A phenylalanine set among aspartates marks one surface loop of the co-chaperone DjlA N-terminal domain-containing protein from Imperialibacter. That loop and the neighbouring helices, which mix charged and aliphatic side chains, formed the site for a designed nanobody. The structures and binding effects described here were predicted computationally, not measured.

Target sequence: MNVRKHLSALIGLALVDHDFSDNEKHLILSIGKAHKISEREIEELILRPEKVDMDSLNDDQKFELLYDLVLLMKVDREVYYSEINYCQEIATRLGFDKAVIAELSSKIYSDPAITSDKAHLRQKVLAFKKA

Starting nanobody: QVQLQESGGGLVQAGGSLRLSCAKSGRIKGITAMGWFRQAPGKEREFVAAIRLLTDKTNYADSVKGRFTILRDKGMNTAYLQMNSLEPEDTAVYYCAAVWALEFTEETVNFWGQGTQVTVSS

A model of the two together, with the target as the first chain:
Amino acid sequence: MNVRKHLSALIGLALVDHDFSDNEKHLILSIGKAHKISEREIEELILRPEKVDMDSLNDDQKFELLYDLVLLMKVDREVYYSEINYCQEIATRLGFDKAVIAELSSKIYSDPAITSDKAHLRQKVLAFKKA
Amino acid sequence: QVQLQESGGGLVQAGGSLRLSCAKSGRIKGITAMGWFRQAPGKEREFVAAIRLLTDKTNYADSVKGRFTILRDKGMNTAYLQMNSLEPEDTAVYYCAAVWALEFTEETVNFWGQGTQVTVSS
């Protein structure tokens, strides 16, 4: 599993304009804990991030990364163009049309019905893959 | 190119308090820890306090434990050193420091402040 590349992309988003917010910090730490990545290891990834590209991740991992990127982008309720551009660049590197970021952003809510429909969202997202 | 800007130093009587501030440039990102060192006249620079910015874990020199508290703001751009129960032995130039490193030591510091004088009179 390419958890280190996943976390590195999230760290890059959090740092694109300014340093971590408390909410971004807590989300990144929570994701790391869920994958048994220590706080020290996350500090190492801040120092030496690992790149992602089209061949780094399988389709499930690509979806999870794009989902977490959009979640992180929206965690402070203010969304900046630099953050949108960063997410779009990652999507392009993963082999997706950058429009996928707008699709994810429109569908990621606190609504439990949307959360329970993650499998459907995954299918919609994968339709944005470039040939 | 001021990377770290200290403030809050000055003259205080023994038993008094001061609060030092250190503002880092918003252009510096990904700092893993911030903290302070101090250098008294004729002595080597010594560690005072540090805070890990990801975890908020703090470390203190034994000589200041219980009297000094290191804090940060929510935006991670400013660290504070609250210094209570000041003693004449605390008289020193206090240097803010920031690291891109796992350890917070004099050798790992990437950015130093210019220093601010703290003088504690009897």

Numbering runs sequentially along each chain and follows no antibody scheme. In the starting model, the nanobody's CDR1 lay along the target loop around Asp19, CDR2 reached target Lys25, Leu29 and the helix bearing Glu43, and CDR3 rested on that same helix. Each round altered the parent sequence, meaning the best nanobody so far.

Round 1 made the CDR2 substitution L53D, and the modelled interaction got much weaker. Leu53 had only grazed target Lys25. An aspartate might seem a natural partner for that lysine, but the variant could not be placed reliably on the target. The position may need a nonpolar side chain to support the binder's own loop.

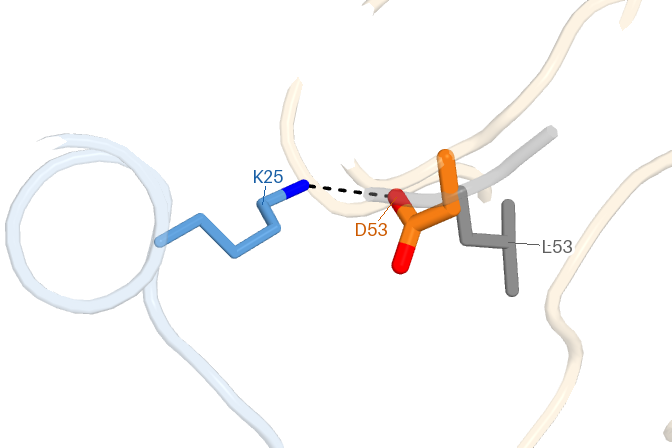
L53D beside target Lys25, with the old side chain in gray, the new one in orange and the target in blue. The close-ups each come from a single predicted structure, whose polar contacts are dashed; the discussion ignores those that don't recur across predictions.

Round 2 tried L53M, which was expected to help. Where leucine had scarcely reached target Lys25, Met53 hydrogen-bonded to it through its own backbone. Methionine is nonpolar but unbranched, and its flexibility may have let the loop settle closer. This variant became the parent sequence.

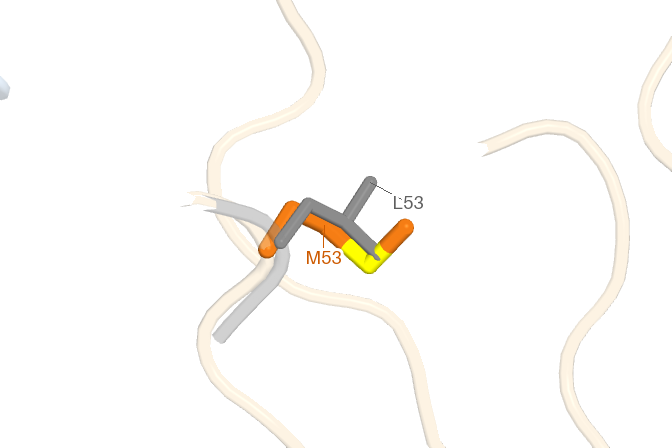
L53M, with no target residue near enough to be drawn.

With I31K/L54N in round 3, the modelled interaction became far weaker. Ile31 in CDR1 had merely brushed target Asp19, whereas Leu54 in CDR2 had nestled against target Leu29, Ile42 and Glu43. No dependable binding arrangement emerged. A polar amide on that largely hydrophobic patch was a plausible cause, although the lysine could also have contributed.

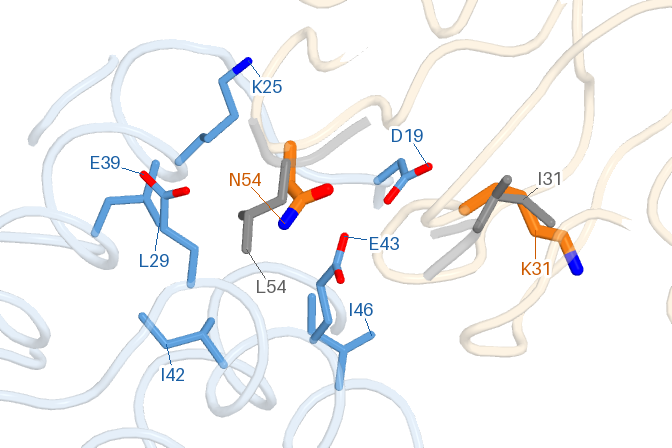
I31K/L54N laid onto the parent's pose, near target Asp19, Leu29, Ile42 and Glu43.

The CDR1 substitution G30S, in round 4, was expected to hurt considerably. The backbone of Gly30 had hydrogen-bonded to target Asp19, but serine made no lasting contact. Framework Met76 also lost its packing against target Phe20 and Lys25. Serine probably shifted the loop while being too short to offer anything in return.

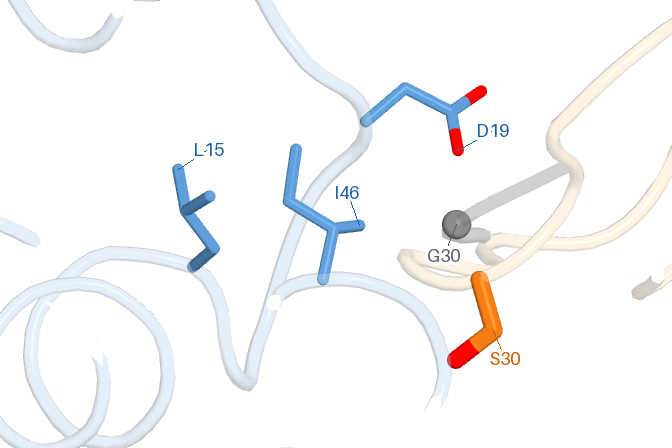
G30S with target Leu15, Asp19 and Ile46.

Round 5 combined I28P/T32S in CDR1 and greatly weakened the modelled interaction. Ile28 had lain at the edge of target Asp19, and Thr32 had rested on target Leu47. The variant's placement was uncertain. Proline restricts the backbone and serine lacks threonine's methyl group, so either could have been responsible.

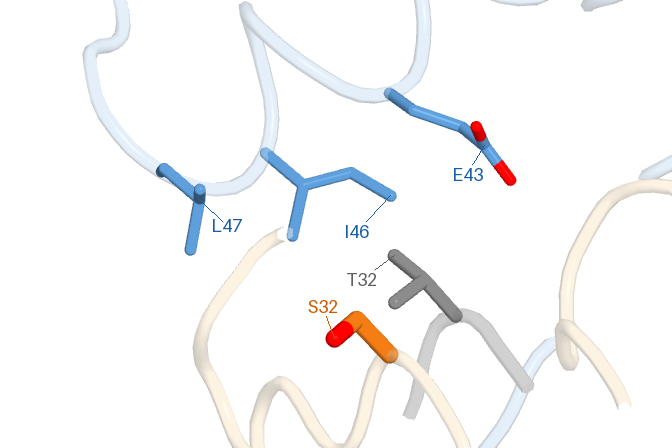
T32S with target Glu43, Ile46 and Leu47.

In round 6, T55I left the modelled interaction much weaker. Thr55 in CDR2 had sat against target Glu39, and with isoleucine no convincing complex formed. Both residues are beta-branched, which suggested that the lost hydroxyl or the added bulk mattered beside this carboxylate.

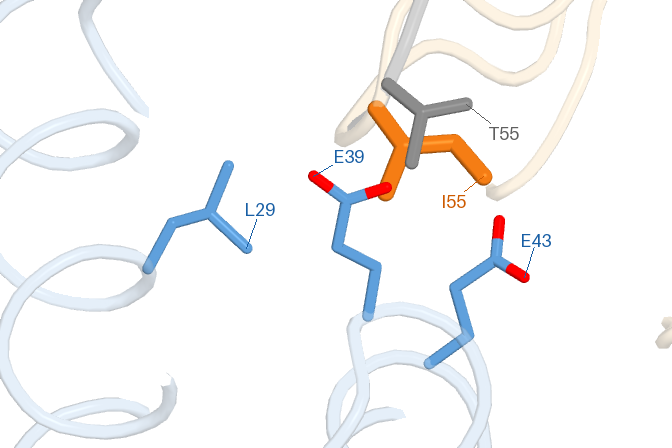
T55I with target Leu29, Glu39 and Glu43.

Round 7 introduced I28L/G30R, a pair expected to hurt. Leu28 made no stable contact, and Arg30 exchanged glycine's hydrogen bond to target Asp19 for packing against target Leu15. Binder Trp100 gained contact with target Ile46 and Leu47, while binder Leu54 traded target Glu43 for Phe20. Binder Lys29, however, lost its hold on target His18 and the Leu15 backbone. The losses apparently outweighed the gains, though neither substitution could be blamed alone.

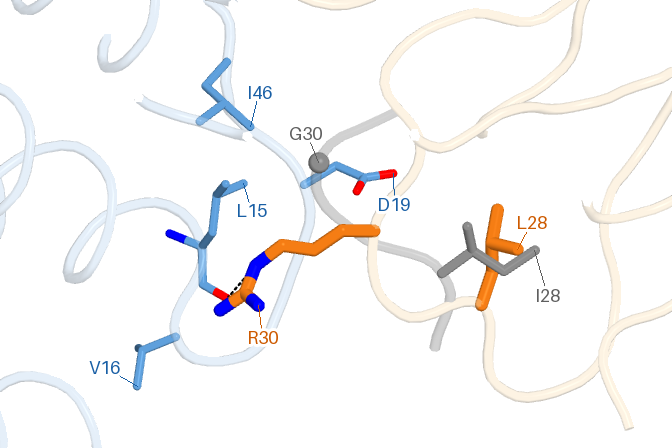
I28L/G30R with target Leu15, Val16, Asp19 and Ile46.

After T32V/L102V in round 8, the modelled interaction was far weaker. Leu102 in CDR3 had spanned target Arg40, Glu43, Glu44 and Leu47, the last of which also met binder Thr32. The variant found no well-defined position. A shorter side chain at 102 might fail to reach across the helix, but this pairing did not isolate that effect.

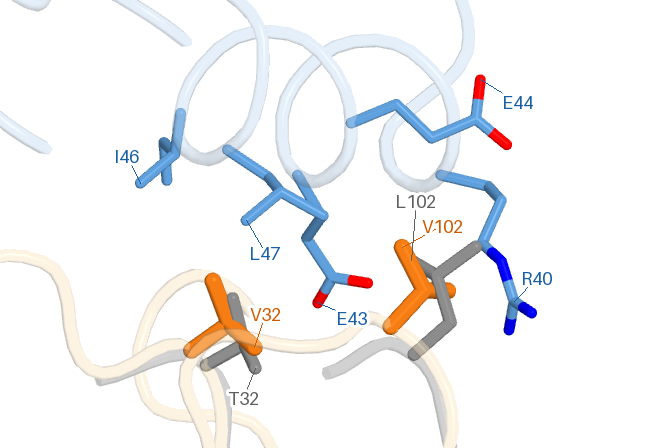
T32V/L102V with target Arg40, Glu43, Glu44, Ile46 and Leu47.

Round 9 tested K29L/G30E, which was expected to hurt badly. Lys29 in CDR1 had hydrogen-bonded to the backbone of target Leu15 and Val16 and lain against His18. Leucine's side chain cannot donate such bonds, and glutamate at 30 would bring negative charge close to target Asp19. Either might explain why no reliable complex was predicted.

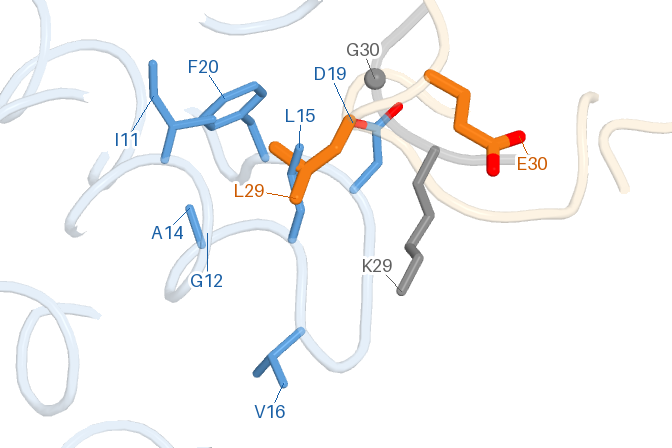
K29L/G30E laid onto the parent's pose, near target Leu15, Val16, Asp19 and Phe20.

T55G followed in round 10, and the modelled interaction weakened sharply. Glycine removed the side chain at the contact with target Glu39, and the nanobody's orientation became uncertain. Since a larger residue had also fared poorly, threonine seemed to offer a suitable balance of size and polarity.

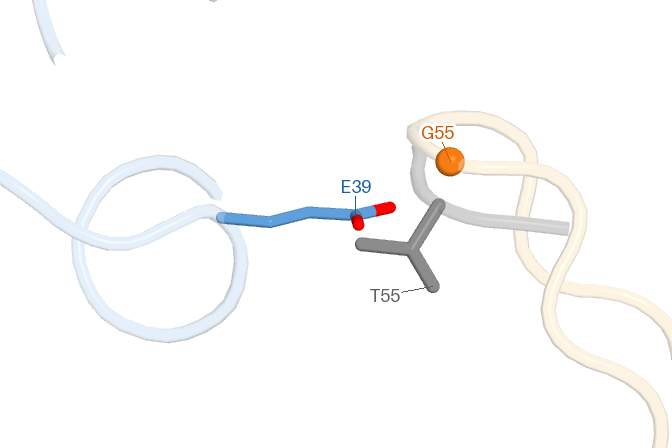
T55G beside target Glu39.

In round 11, K29R/R52N made the modelled interaction much weaker. Asparagine removed the charge behind the salt bridge from CDR2 Arg52 to target Glu43. Arginine at 29 kept its charge but put a broad guanidinium where lysine's compact amine had met the target backbone. With no trustworthy model of the complex, the two effects could not be separated.

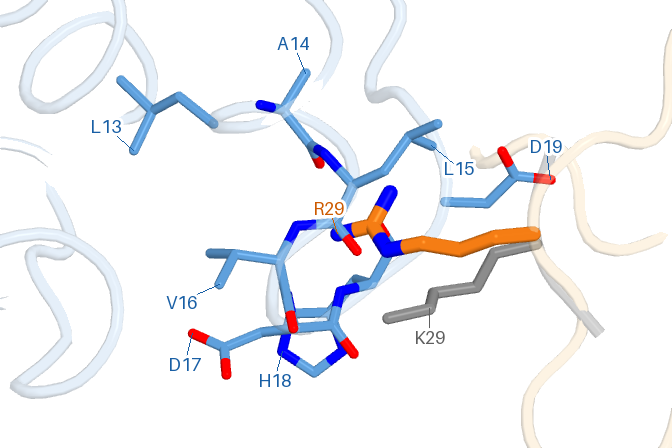
K29R laid onto the parent's pose, near target Leu15, Val16, His18 and Asp19.

The round 12 substitution, L102F, was expected to hurt greatly. Leucine had fitted against target Leu47 and the side chains of Arg40, Glu43 and Glu44, whereas phenylalanine gave no settled arrangement. Hydrophobicity alone seemed insufficient, perhaps because a rigid ring could not follow the helix surface.

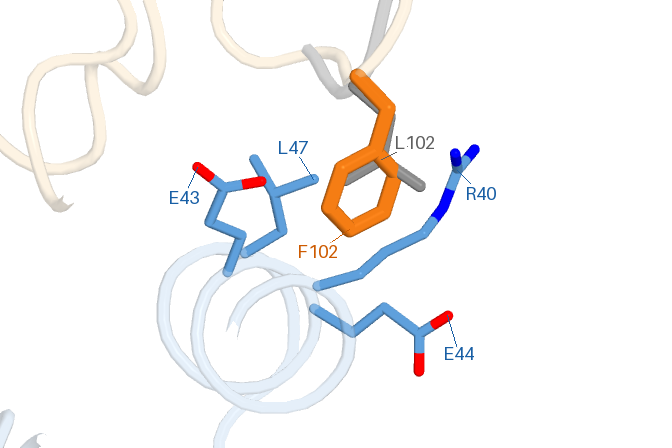
L102F with target Arg40, Glu43, Glu44 and Leu47.

Round 13 paired G30R/W100R, and the modelled interaction got stronger. In place of glycine's bond to target Asp19, Arg30 lay across target Leu15 and Ile46 and hydrogen-bonded to the Ile46 backbone. Arginine suits such a spot because its long hydrocarbon stem ends in a hydrogen-bond donor. Arg100 in CDR3, like the tryptophan before it, only skimmed target Leu47.

Elsewhere, binder Thr32 gained contact with target Ile46, and binder Leu54 with target Phe20. Binder Lys29 lost its contact with target His18 and its bond to the Leu15 backbone, while target Asp22 lost its salt bridge to framework Arg72 and came near the like charge of binder Asp56. Because G30R had fared differently alongside I28L, the accompanying substitution evidently mattered, in a way the contacts did not fully explain. Both arginines entered the parent sequence.

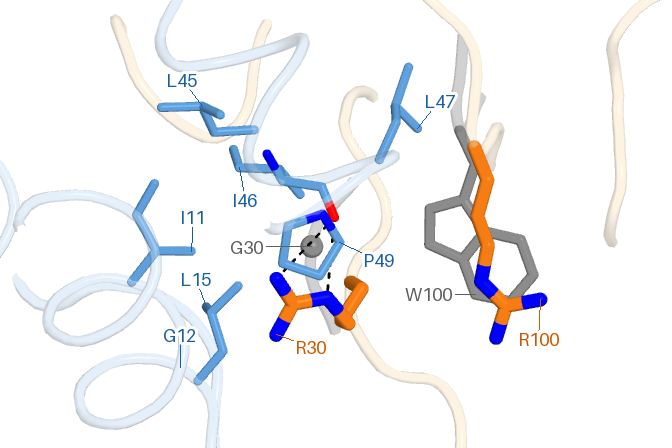
G30R/W100R with target Leu15, Ile46, Leu47 and Pro49.

R30Y/L54H, in round 14, was expected to hurt severely. Tyrosine replaced the arginine that had bonded to the target Ile46 backbone, and histidine put a polar ring where leucine had met target Phe20, Leu29, Ile42 and Glu43. The variant could not be positioned with confidence, and either ring may have been a poor fit.

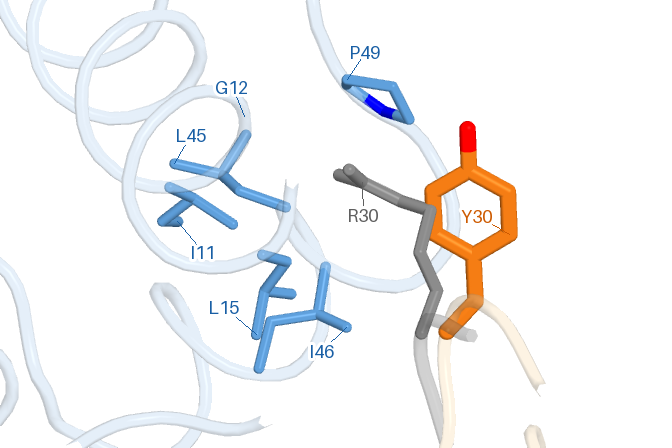
R30Y laid onto the parent's pose, near target Leu15, Ile46 and Pro49.

Round 15 made R30F alone, and the modelled interaction got weaker. Phe30 still covered target Leu15 and Ile46 but could not donate the hydrogen bond. Binder Lys29 also lost its bond to target Val16, and binder Thr32 its contact with target Ile46, although binder Arg72 regained its bridge to target Asp22. Arginine's polar tip therefore appeared to add something beyond packing.

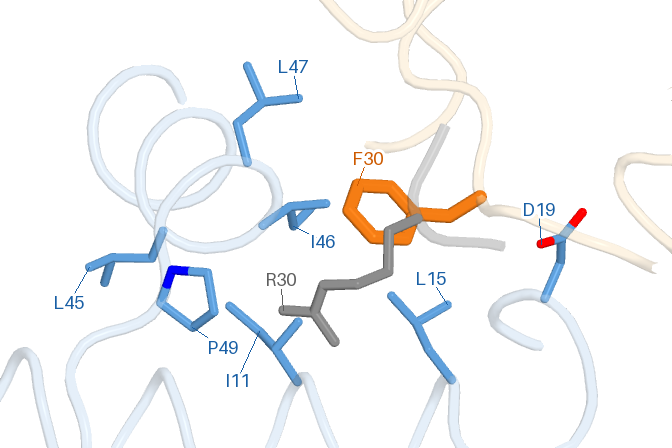
R30F with target Leu15, Asp19, Ile46 and Pro49.

With R30W/R100Y in round 16, the modelled interaction became much weaker, and no clear binding geometry remained. Arg30 had engaged target Leu15 and Ile46, while Arg100 had hardly reached target Leu47. The bulky indole at 30 was thus the likelier cause, though it was not tested alone.

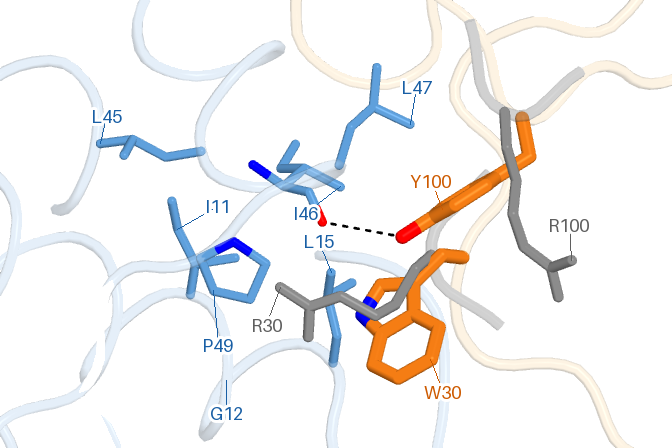
R30W/R100Y with target Leu15, Ile46, Leu47 and Pro49.

Round 17 brought R30L/L54I, which was expected to hurt. Leu30 kept contact with target Leu15 but no longer reached Ile46. Ile54 retained target Phe20 and Glu43 and picked up Ile46, yet gave up Leu29 and Ile42. Binder Lys57 lost its salt bridge to target Glu39, and binder Thr32 parted from target Ile46, while binder Arg72 rejoined target Asp22. Shorter reach at 30 and altered branching at 54 may both have counted.

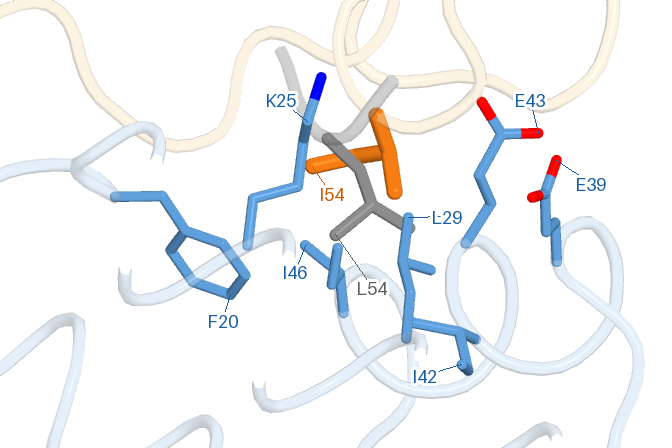
L54I with target Phe20, Leu29, Ile42, Glu43 and Ile46.

In round 18, T32V/N110S made the modelled interaction stronger. Val32 kept threonine's contacts with target Ile46 and Leu47 and added Glu43, plausibly because a methyl suited this nonpolar patch better than a hydroxyl. Binder Arg30 reached target Pro49, framework Asn77 bonded to the target Asp19 backbone, and framework Lys74 moved from target Asp22 to Ser21. Position 110 in CDR3 had no persistent contact before or after, though an indirect contribution remained possible. The result also pointed to L102V as the likelier problem in round 8. Both new substitutions were kept.

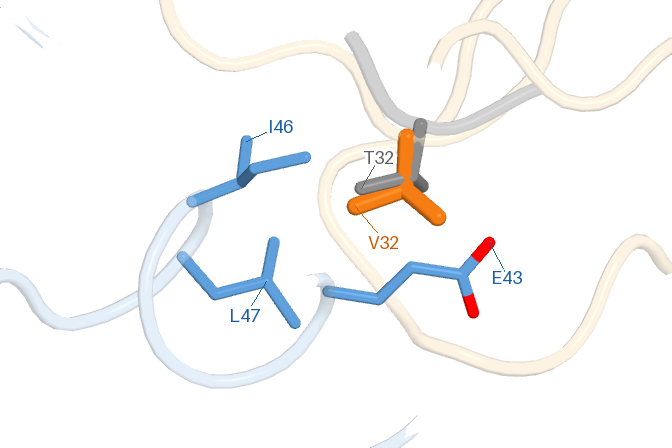
T32V with target Glu43, Ile46 and Leu47.

The best design overall carried G30R/T32V/L53M/W100R/N110S. Its modelled interaction was far stronger than that of the starting nanobody, although the interface was predicted with only moderate confidence.

Final nanobody: QVQLQESGGGLVQAGGSLRLSCAKSGRIKRIVAMGWFRQAPGKEREFVAAIRMLTDKTNYADSVKGRFTILRDKGMNTAYLQMNSLEPEDTAVYYCAAVRALEFTEETVSFWGQGTQVTVSS

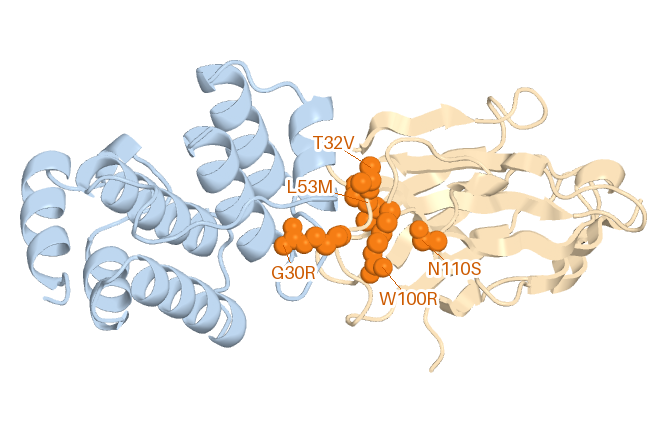
The whole final complex, with the target in pale blue, the binder in pale orange and the side chains that differ from the start as orange spheres.

Against this target, the predictions favored closely fitted nonpolar side chains on the binder: Leu54 against target Phe20, Leu29 and Ile42, Leu102 along the target helix from Arg40 to Leu47, and probably Val32 over target Ile46 and Leu47. They also favored a flexible methionine at 53 and a small, polar threonine at 55. Long basic residues complemented this core, with binder Lys29 bonding to the target loop's backbone and binder Arg30, in the company of Arg100, reaching target Ile46. Binder Lys24, Arg52 and Lys57 paired with target Asp19, Glu43 and Glu39 respectively, and binder Asp56 with target Lys25, though none of these bridges was tested alone. The predictions disfavored aspartate at 53, serine at 30, aromatic rings at 30 or 102, and either isoleucine or glycine at 55. On the less direct evidence of paired substitutions, they also argued against replacing Lys29, shortening Leu102 or making position 54 polar.